Designing a nanobody against a Flavobacterium HTH-like protein

A leucine at the end of a helix is the landmark of this site on the HTH-like domain-containing protein from Flavobacterium sp. Leaf82. Each CDR loop of the starting nanobody reaches it. All structures and binding effects here are computed predictions, best read as reasonable guesses rather than measurements.

The target sequence is: MNWNQVLTLKRNGVINITGICTLGIDRREYQRWKKQPLNETQKRKILIQKEITRVFYHFKRCYGSARIAVDLQNSGYKITGRTVRKYMSELGLSTIVKKN

The starting nanobody is: QVQLVESGGGLVQAGGSLRLSCAASGFTGSILAVHWYRQAPGKEREWVAAIFPFYGGTHYADSVKGRFTISRDNAKNTVYLQMNSLKPEDTAVYYCNVRWYDDGGDLNPYWGQGTQVTVSS

A model of the two together, with the target as the first chain:
């Protein structure tokens, strides 16, 4: 079952809970899936998102994903610039960039 | 279907206060981040403030620090922007931008239509 696709359609207003059932998805199974506790991968993601946010505001919104990744790597995190960029997009973090 | 409603805008004299609300309905997910932006006529959209409920972080643009406070209602999916000591340069349409966590990693941003804030001398 591709729950990410179902959530995307619902979030974009393409379907509602009735439409989820039309796709052959049990309403109770959908609600149960939404309420599952965070697994270890999700807990690690939240920790990393917290660290990205701390660094981003510490450097006054001037660091992009590559510089934040280097800072976190220097602190011992095993993370790539691509992953940092993805997480920054999810958090809504955009650098202050002024071109002259 | 998720609906975002900004409210609380209006006309106020300089030095006055307003409280903006950003309410989300039709969704039971957890809020990852809420950002407030503003846009004055003829200017680019400007970031104002952010809140990150999972780890309690709040952040402000330098132009509003000490005057604006972002907060959330623990019982609701509602975020507030308290604006004190308002100045004519705070005149703008204010937008909230919400990022959800429990959408299975799909955090497409949502924007409302905005609420007008006008500060007169």
């Amino acid at each position: 079952m591709n729950w990410n696709q179902v959530l995307t359609l619902k979030r974009n207003g393409v379907i509602n809970i009735t439409g989820i059932c039309t796709l052959g998805i049990d309403r109770r199974e959908y609600q149960r899936w939404k309420k599952q506790p965070l697994n270890e991968t999700q807990k690690r993601k939240i920790l990393i998102q917290k660290e990205i946010t701390r660094v981003f505001y510490h450097f006054k919104r001037c660091y992009g994903s590559a510089r934040i990744a280097v800072d976190l790597q220097n602190s011992g995190y095993k993370i790539t610039g691509r992953t940092v960029r993805k997480y920054m997009s999810e958090l809504g973090l955009s650098t202050i960039v002024k071109k002259n | 279907q998720v609906q975002l409603v900004e409210s609380g805008g209006g006309l106020v004299q300089a030095g006055g206060s307003l409280r903006l609300s950003c309410a989300a309905s039709g969704f039971t997910g957890s809020i990852l981040a809420v950002h407030w932006y503003r846009q004055a006529p003829g200017k680019e959209r400007e970031w104002v403030a952010a809140i990150f409920p999972f780890y309690g972080g709040t952040h402000y643009a330098d132009s509003v620090k000490g005057r604006f406070t972002i907060s959330r209602d623990n019982a609701k999916n509602t975020v507030y922007l308290q604006m004190n000591s308002l100045k004519p340069e705070d005149t703008a349409v204010y937008y909230c931008n919400v990022r959800w966590y429990d959408d299975g990693g799909d955090l497409n941003p949502y924007w409302g239509q905005g609420t007008q804030v006008t500060v007169s001398s």

Numbering runs sequentially along each chain, not by an antibody scheme, and the landmark is target L91. Every mutation is made in the binder, on the current lead, which at first is the starting nanobody.

How would F to W at position 52 change the interaction with the target? It is predicted to weaken it greatly. In CDR2, F52 nestles among target T53, Y57, L91 and L93. With tryptophan no reliable pose emerges, perhaps because the larger ring does not fit.

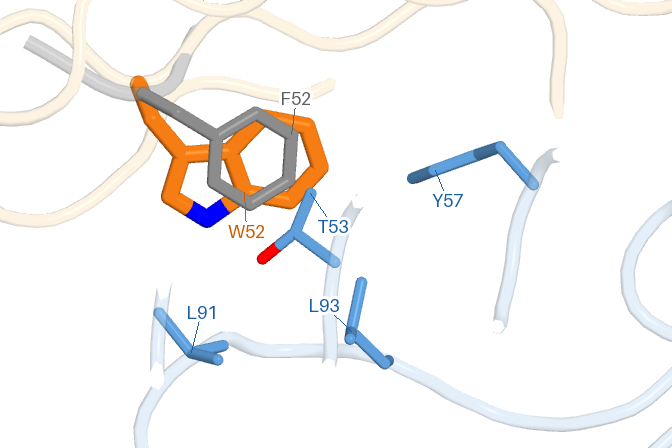
F to W at position 52, with the old side chain gray, the new one orange, and target T53, Y57, L91 and L93 blue. These views use one predicted model apiece and draw its polar contacts as dashes; the description keeps to bonds found in a majority of the models.

How does a design with F to H at position 52 bind compared with the current lead? It is expected to bind more weakly. The pose moves, and histidine keeps target T53 and Y57, hydrogen bonding to the latter, but loses L91 and L93. The polar bond apparently cannot replace that hydrophobic packing.

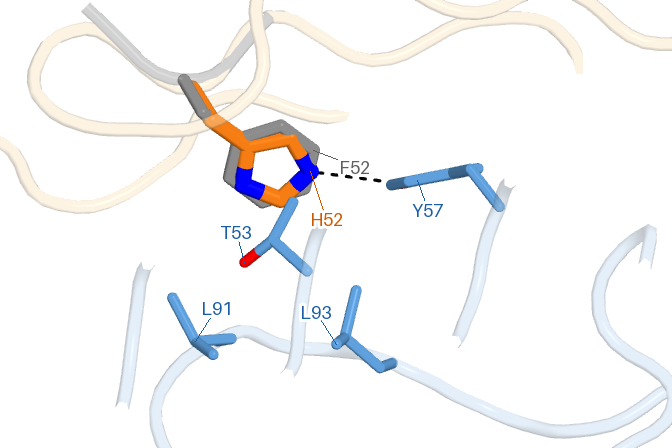
F to H at position 52, with target T53, Y57, L91 and L93.

Does F to P at position 54 give tighter, looser or the same binding? Tighter, by prediction. Neither residue at this CDR2 position holds a steady contact, but the binder resettles and its Y55 gains packing against target Q49. Proline may act indirectly, through the shape of the loop. This design becomes the current lead.

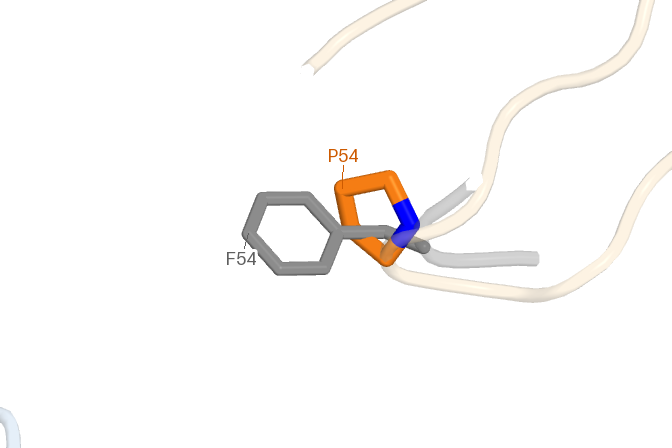
F to P at position 54, with no target residue near enough to draw.

Is A to V at position 33 an upgrade or a downgrade for binding? A large predicted downgrade. In CDR1, alanine only grazes target L91, while valine presses against it. Meanwhile binder H35 loses its packing with target G92, binder R99 its packing with target E90, and binder D62 its salt bridge to target K60. The extra bulk may wedge the surfaces apart.

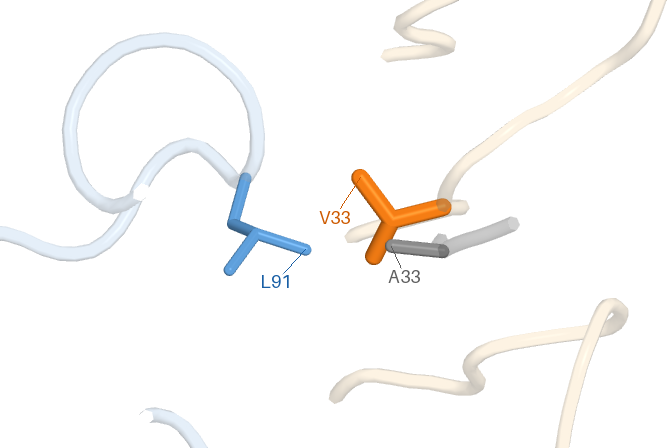
A to V at position 33, with target L91.

What would L to I at position 107 do to the interaction? It is expected to weaken it. Both side chains lie against target E90, but their CDR3 neighbor R99 stops packing there. Branching closer to the backbone may disturb how the loop fits around this glutamate.

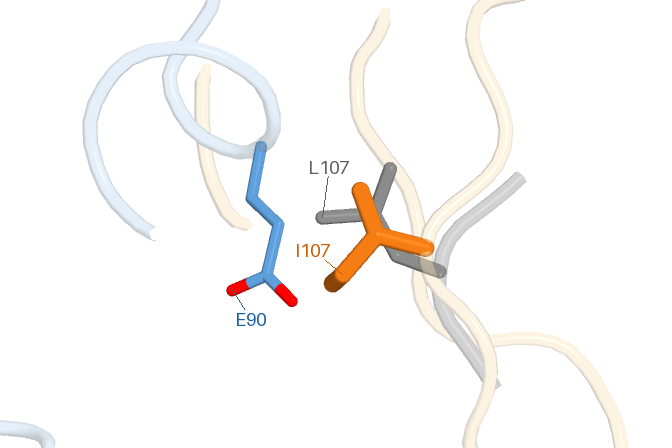
L to I at position 107, with target E90.

How does F to V at position 52 compare with the current lead? Modelled binding is far weaker, with no dependable pose. Valine is hydrophobic, but probably too short to span target T53, Y57, L91 and L93 as phenylalanine does.

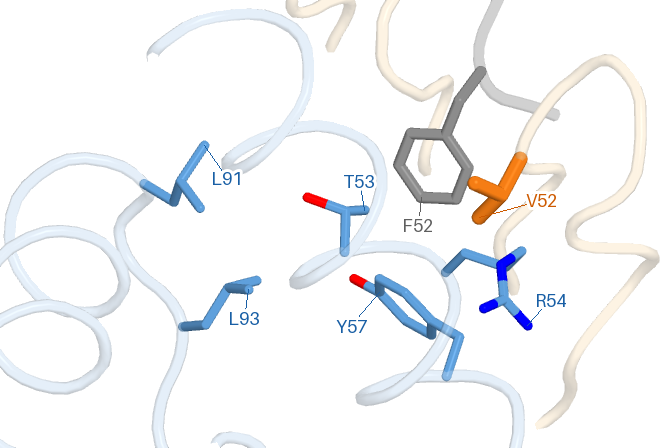
F to V at position 52, with target T53, R54, Y57, L91 and L93.

Is binding tighter, looser or the same with Y to L at position 101? Looser, in the prediction. In CDR3, Y101 hydrogen bonds to target Q49 and E90, whereas leucine has no hydroxyl and finds no lasting contact. The pose changes, and binder R99 loses its packing on target E90 and L91 and its bond to the E90 backbone. The tyrosine likely helps anchor the loop.

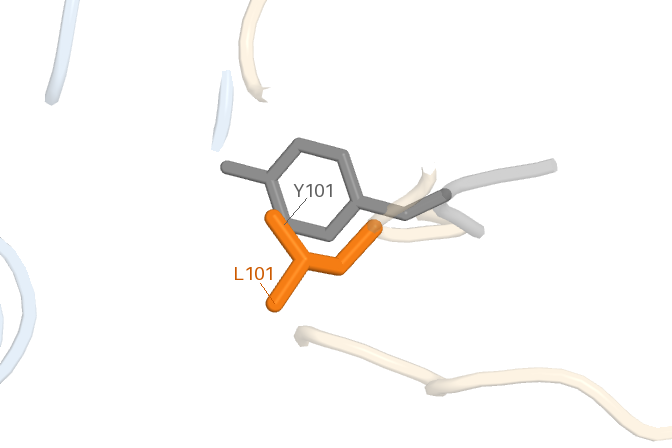
Y to L at position 101, with no target residue within drawing range.

Would D to N at position 103 be an upgrade or a downgrade? Neither; it is a predicted sideways move. In CDR3, D103 rests on target K34 and has backbone hydrogen bonds to Y30 and K34. Asparagine instead packs against target W33 and K34 and bonds to the backbone of W33, K34, Q36, P37 and N39. Binder T28, Y101 and D102 gain packing, but the Y101 hydrogen bonds and the D62 salt bridge disappear. Gains and losses seem to cancel, and the mutation is not kept.

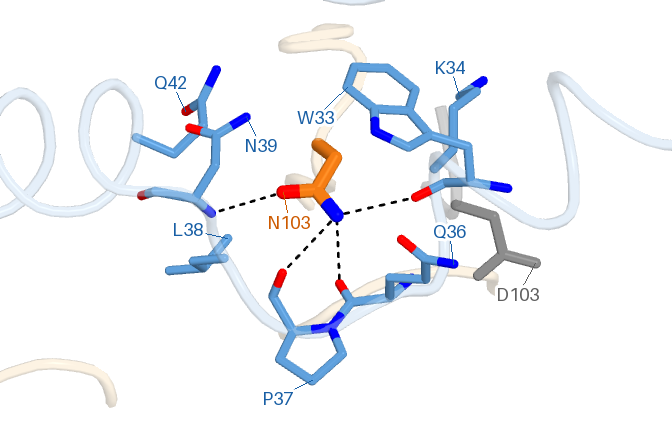
D to N at position 103, with target residues including W33, K34, Q36, P37 and N39.

How would G to K at position 29 affect the interaction? It is predicted to weaken it. Neither residue at this CDR1 position steadily touches the target, yet binder R99 loses its hold on target E90 and L91. The contacts do not explain why, though the loop may need glycine's backbone freedom.

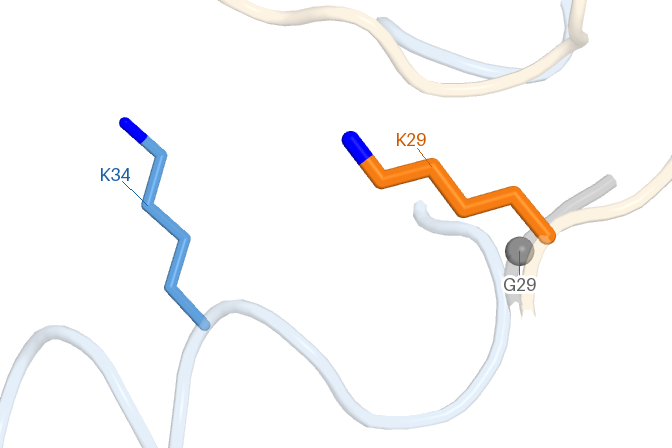
G to K at position 29, with target K34.

Against the current lead, how does a design with D to W at position 102 bind? More weakly, as modelled. In CDR3, D102 makes a backbone hydrogen bond to target K34. Tryptophan loses it and merely brushes target R11, as the binder moves and its R99 lets go of target E90 and L91.

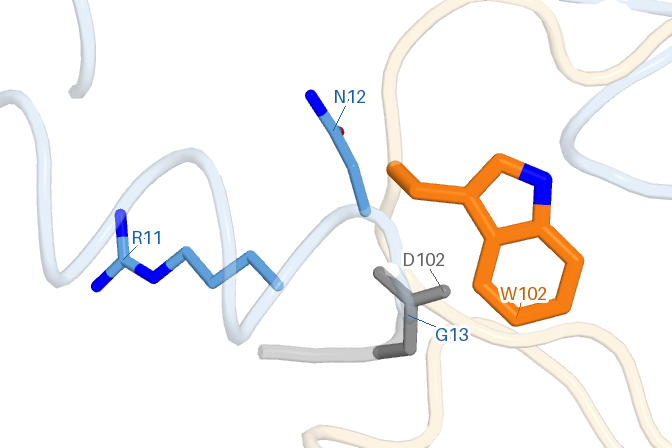
D to W at position 102, with target R11, N12 and G13.

What is the verdict on D to S at position 102: tighter, looser or the same? Looser, by computation. Serine also loses the bond to target K34 and only skims K45 and E90. In the altered pose, binder R99 no longer bonds to the target E90 backbone, nor binder Y101 to target Q49 and E90. Since large and small replacements both cost, aspartate itself may help organize CDR3.

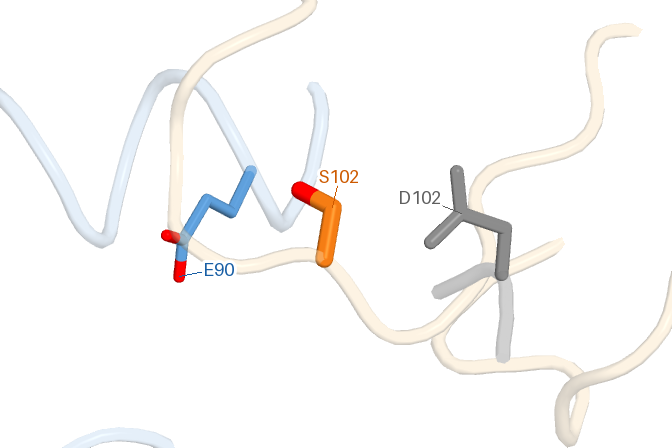
D to S at position 102, with target E90.

For binding, is Y to W at position 55 an upgrade or a downgrade? A predicted upgrade. In CDR2, tyrosine lies across target Q49, K50 and T53 and hydrogen bonds to T53. Tryptophan gives up that bond but covers the same residues in an adjusted pose. Its broader ring probably makes better use of their carbon-rich portions. This design, which retains P54, becomes the current lead.

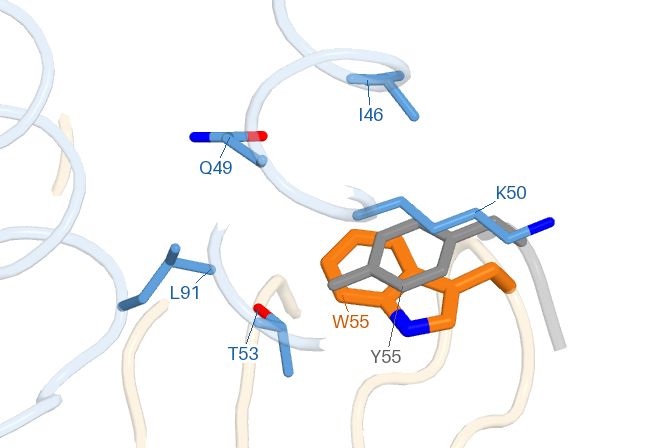
Y to W at position 55, with target I46, Q49, K50, T53 and L91.

How would L to E at position 32 change the interaction? It is expected to weaken it. In CDR1, leucine sits against target E90 and L91, while glutamate hardly reaches them or Q49. The binder shifts so that its A33 and W55 pack against target L91, but its R99 loses packing with target E90. A negative charge is plausibly unwelcome beside a glutamate and a leucine.

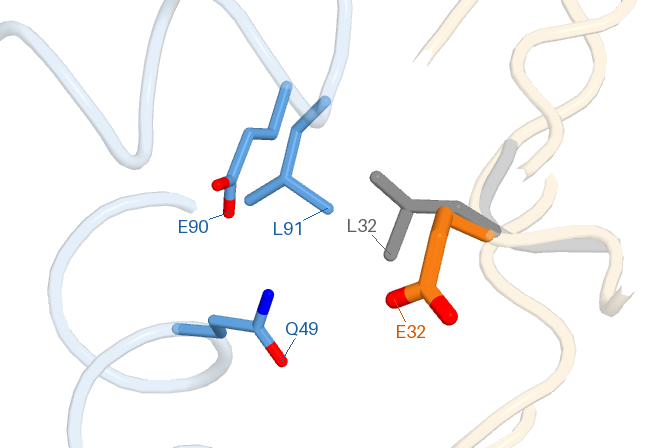
L to E at position 32, with target Q49, E90 and L91.

How does W to E at position 55 compare with the current lead? Predicted binding is much weaker. The ring's packing across target Q49, K50 and T53 shrinks to a glancing touch on K50. As the pose moves, target E90 loses its packing with binder R99 and its bond to binder Y101. This stretch of helix appears to prefer a broad aromatic face.

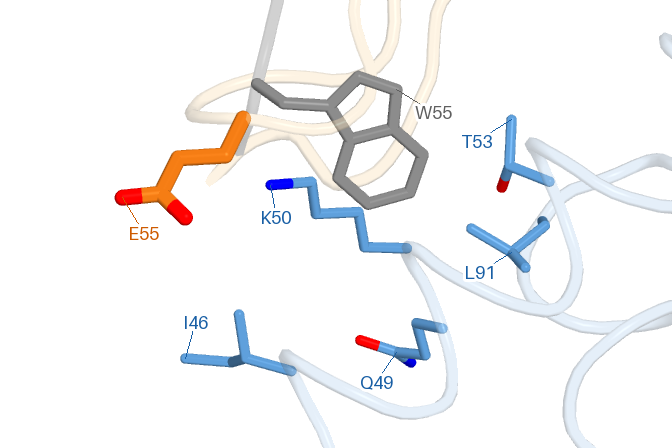
W to E at position 55, with target I46, Q49, K50, T53 and L91.

Does P to R at position 54 make binding tighter, looser or the same? About the same, as modelled. Proline just grazes target I46, whereas arginine packs against it and hydrogen bonds to target Q49. The cost of ordering a flexible side chain may offset these gains. The current lead keeps proline.

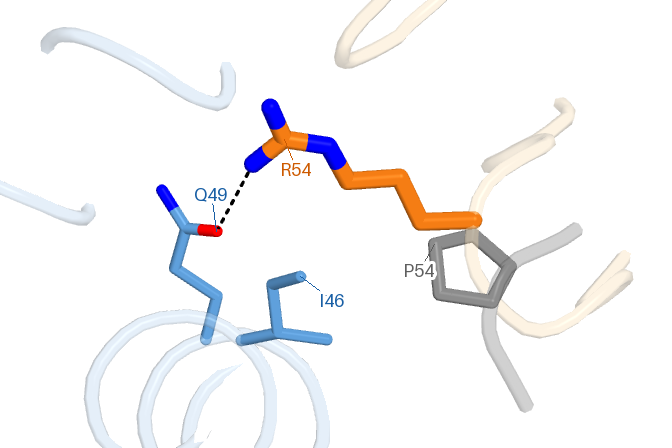
P to R at position 54, with target I46 and Q49.

Is F to I at position 52 an upgrade or a downgrade? A large downgrade, by prediction. The binder moves, and isoleucine only skims target T53, Y57, L91 and L93, where phenylalanine sits snugly. Together with tryptophan, histidine and valine, this suggests that size, flatness and hydrophobicity all matter here.

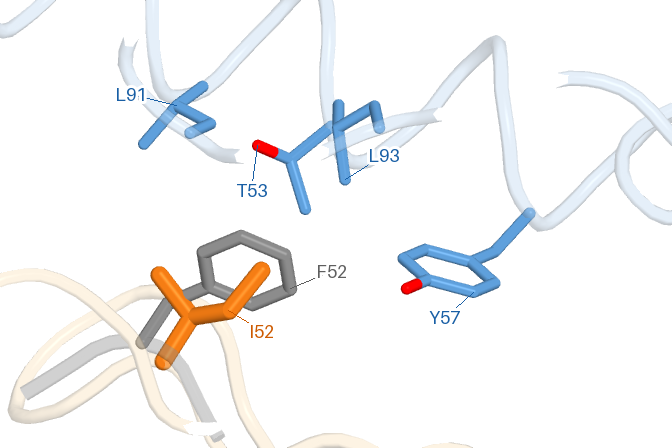
F to I at position 52, with target T53, Y57, L91 and L93.

The best design overall combines F to P at position 54 with Y to W at position 55. It is predicted to bind far better than the starting nanobody, with a confidently modelled interface.

Its sequence is: QVQLVESGGGLVQAGGSLRLSCAASGFTGSILAVHWYRQAPGKEREWVAAIFPPWGGTHYADSVKGRFTISRDNAKNTVYLQMNSLKPEDTAVYYCNVRWYDDGGDLNPYWGQGTQVTVSS

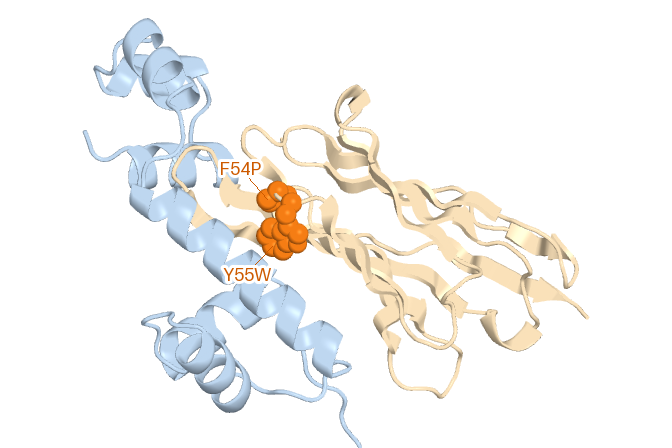
The final complex, with the target pale blue, the binder pale orange and the side chains changed from the start as orange spheres.

The predictions favor a binder whose CDR2 offers well-matched aromatic rings: phenylalanine at 52 among target T53, Y57, L91 and L93, and tryptophan at 55 across target Q49, K50 and T53. Position 54 is more forgiving, accepting proline or arginine. Binder W47 and H59 also meet target Y57, and binder H35 bonds to the target L91 backbone, though alternatives there are untested.

Around target E90 and L91, the predictions favor binder leucines at 32 and 107, a small alanine at 33, and a tyrosine at 101 that hydrogen bonds to target K45, Q49 and E90. Glycine at 29 and aspartate at 102 seem to help indirectly, while 103 takes aspartate or asparagine. They argue against resizing or polarizing the ring at 52, adding bulk at 33, or placing glutamate at 32 or 55. They also caution against dislodging binder R99 from target E90, a loss shared by many of the designs predicted to bind more weakly.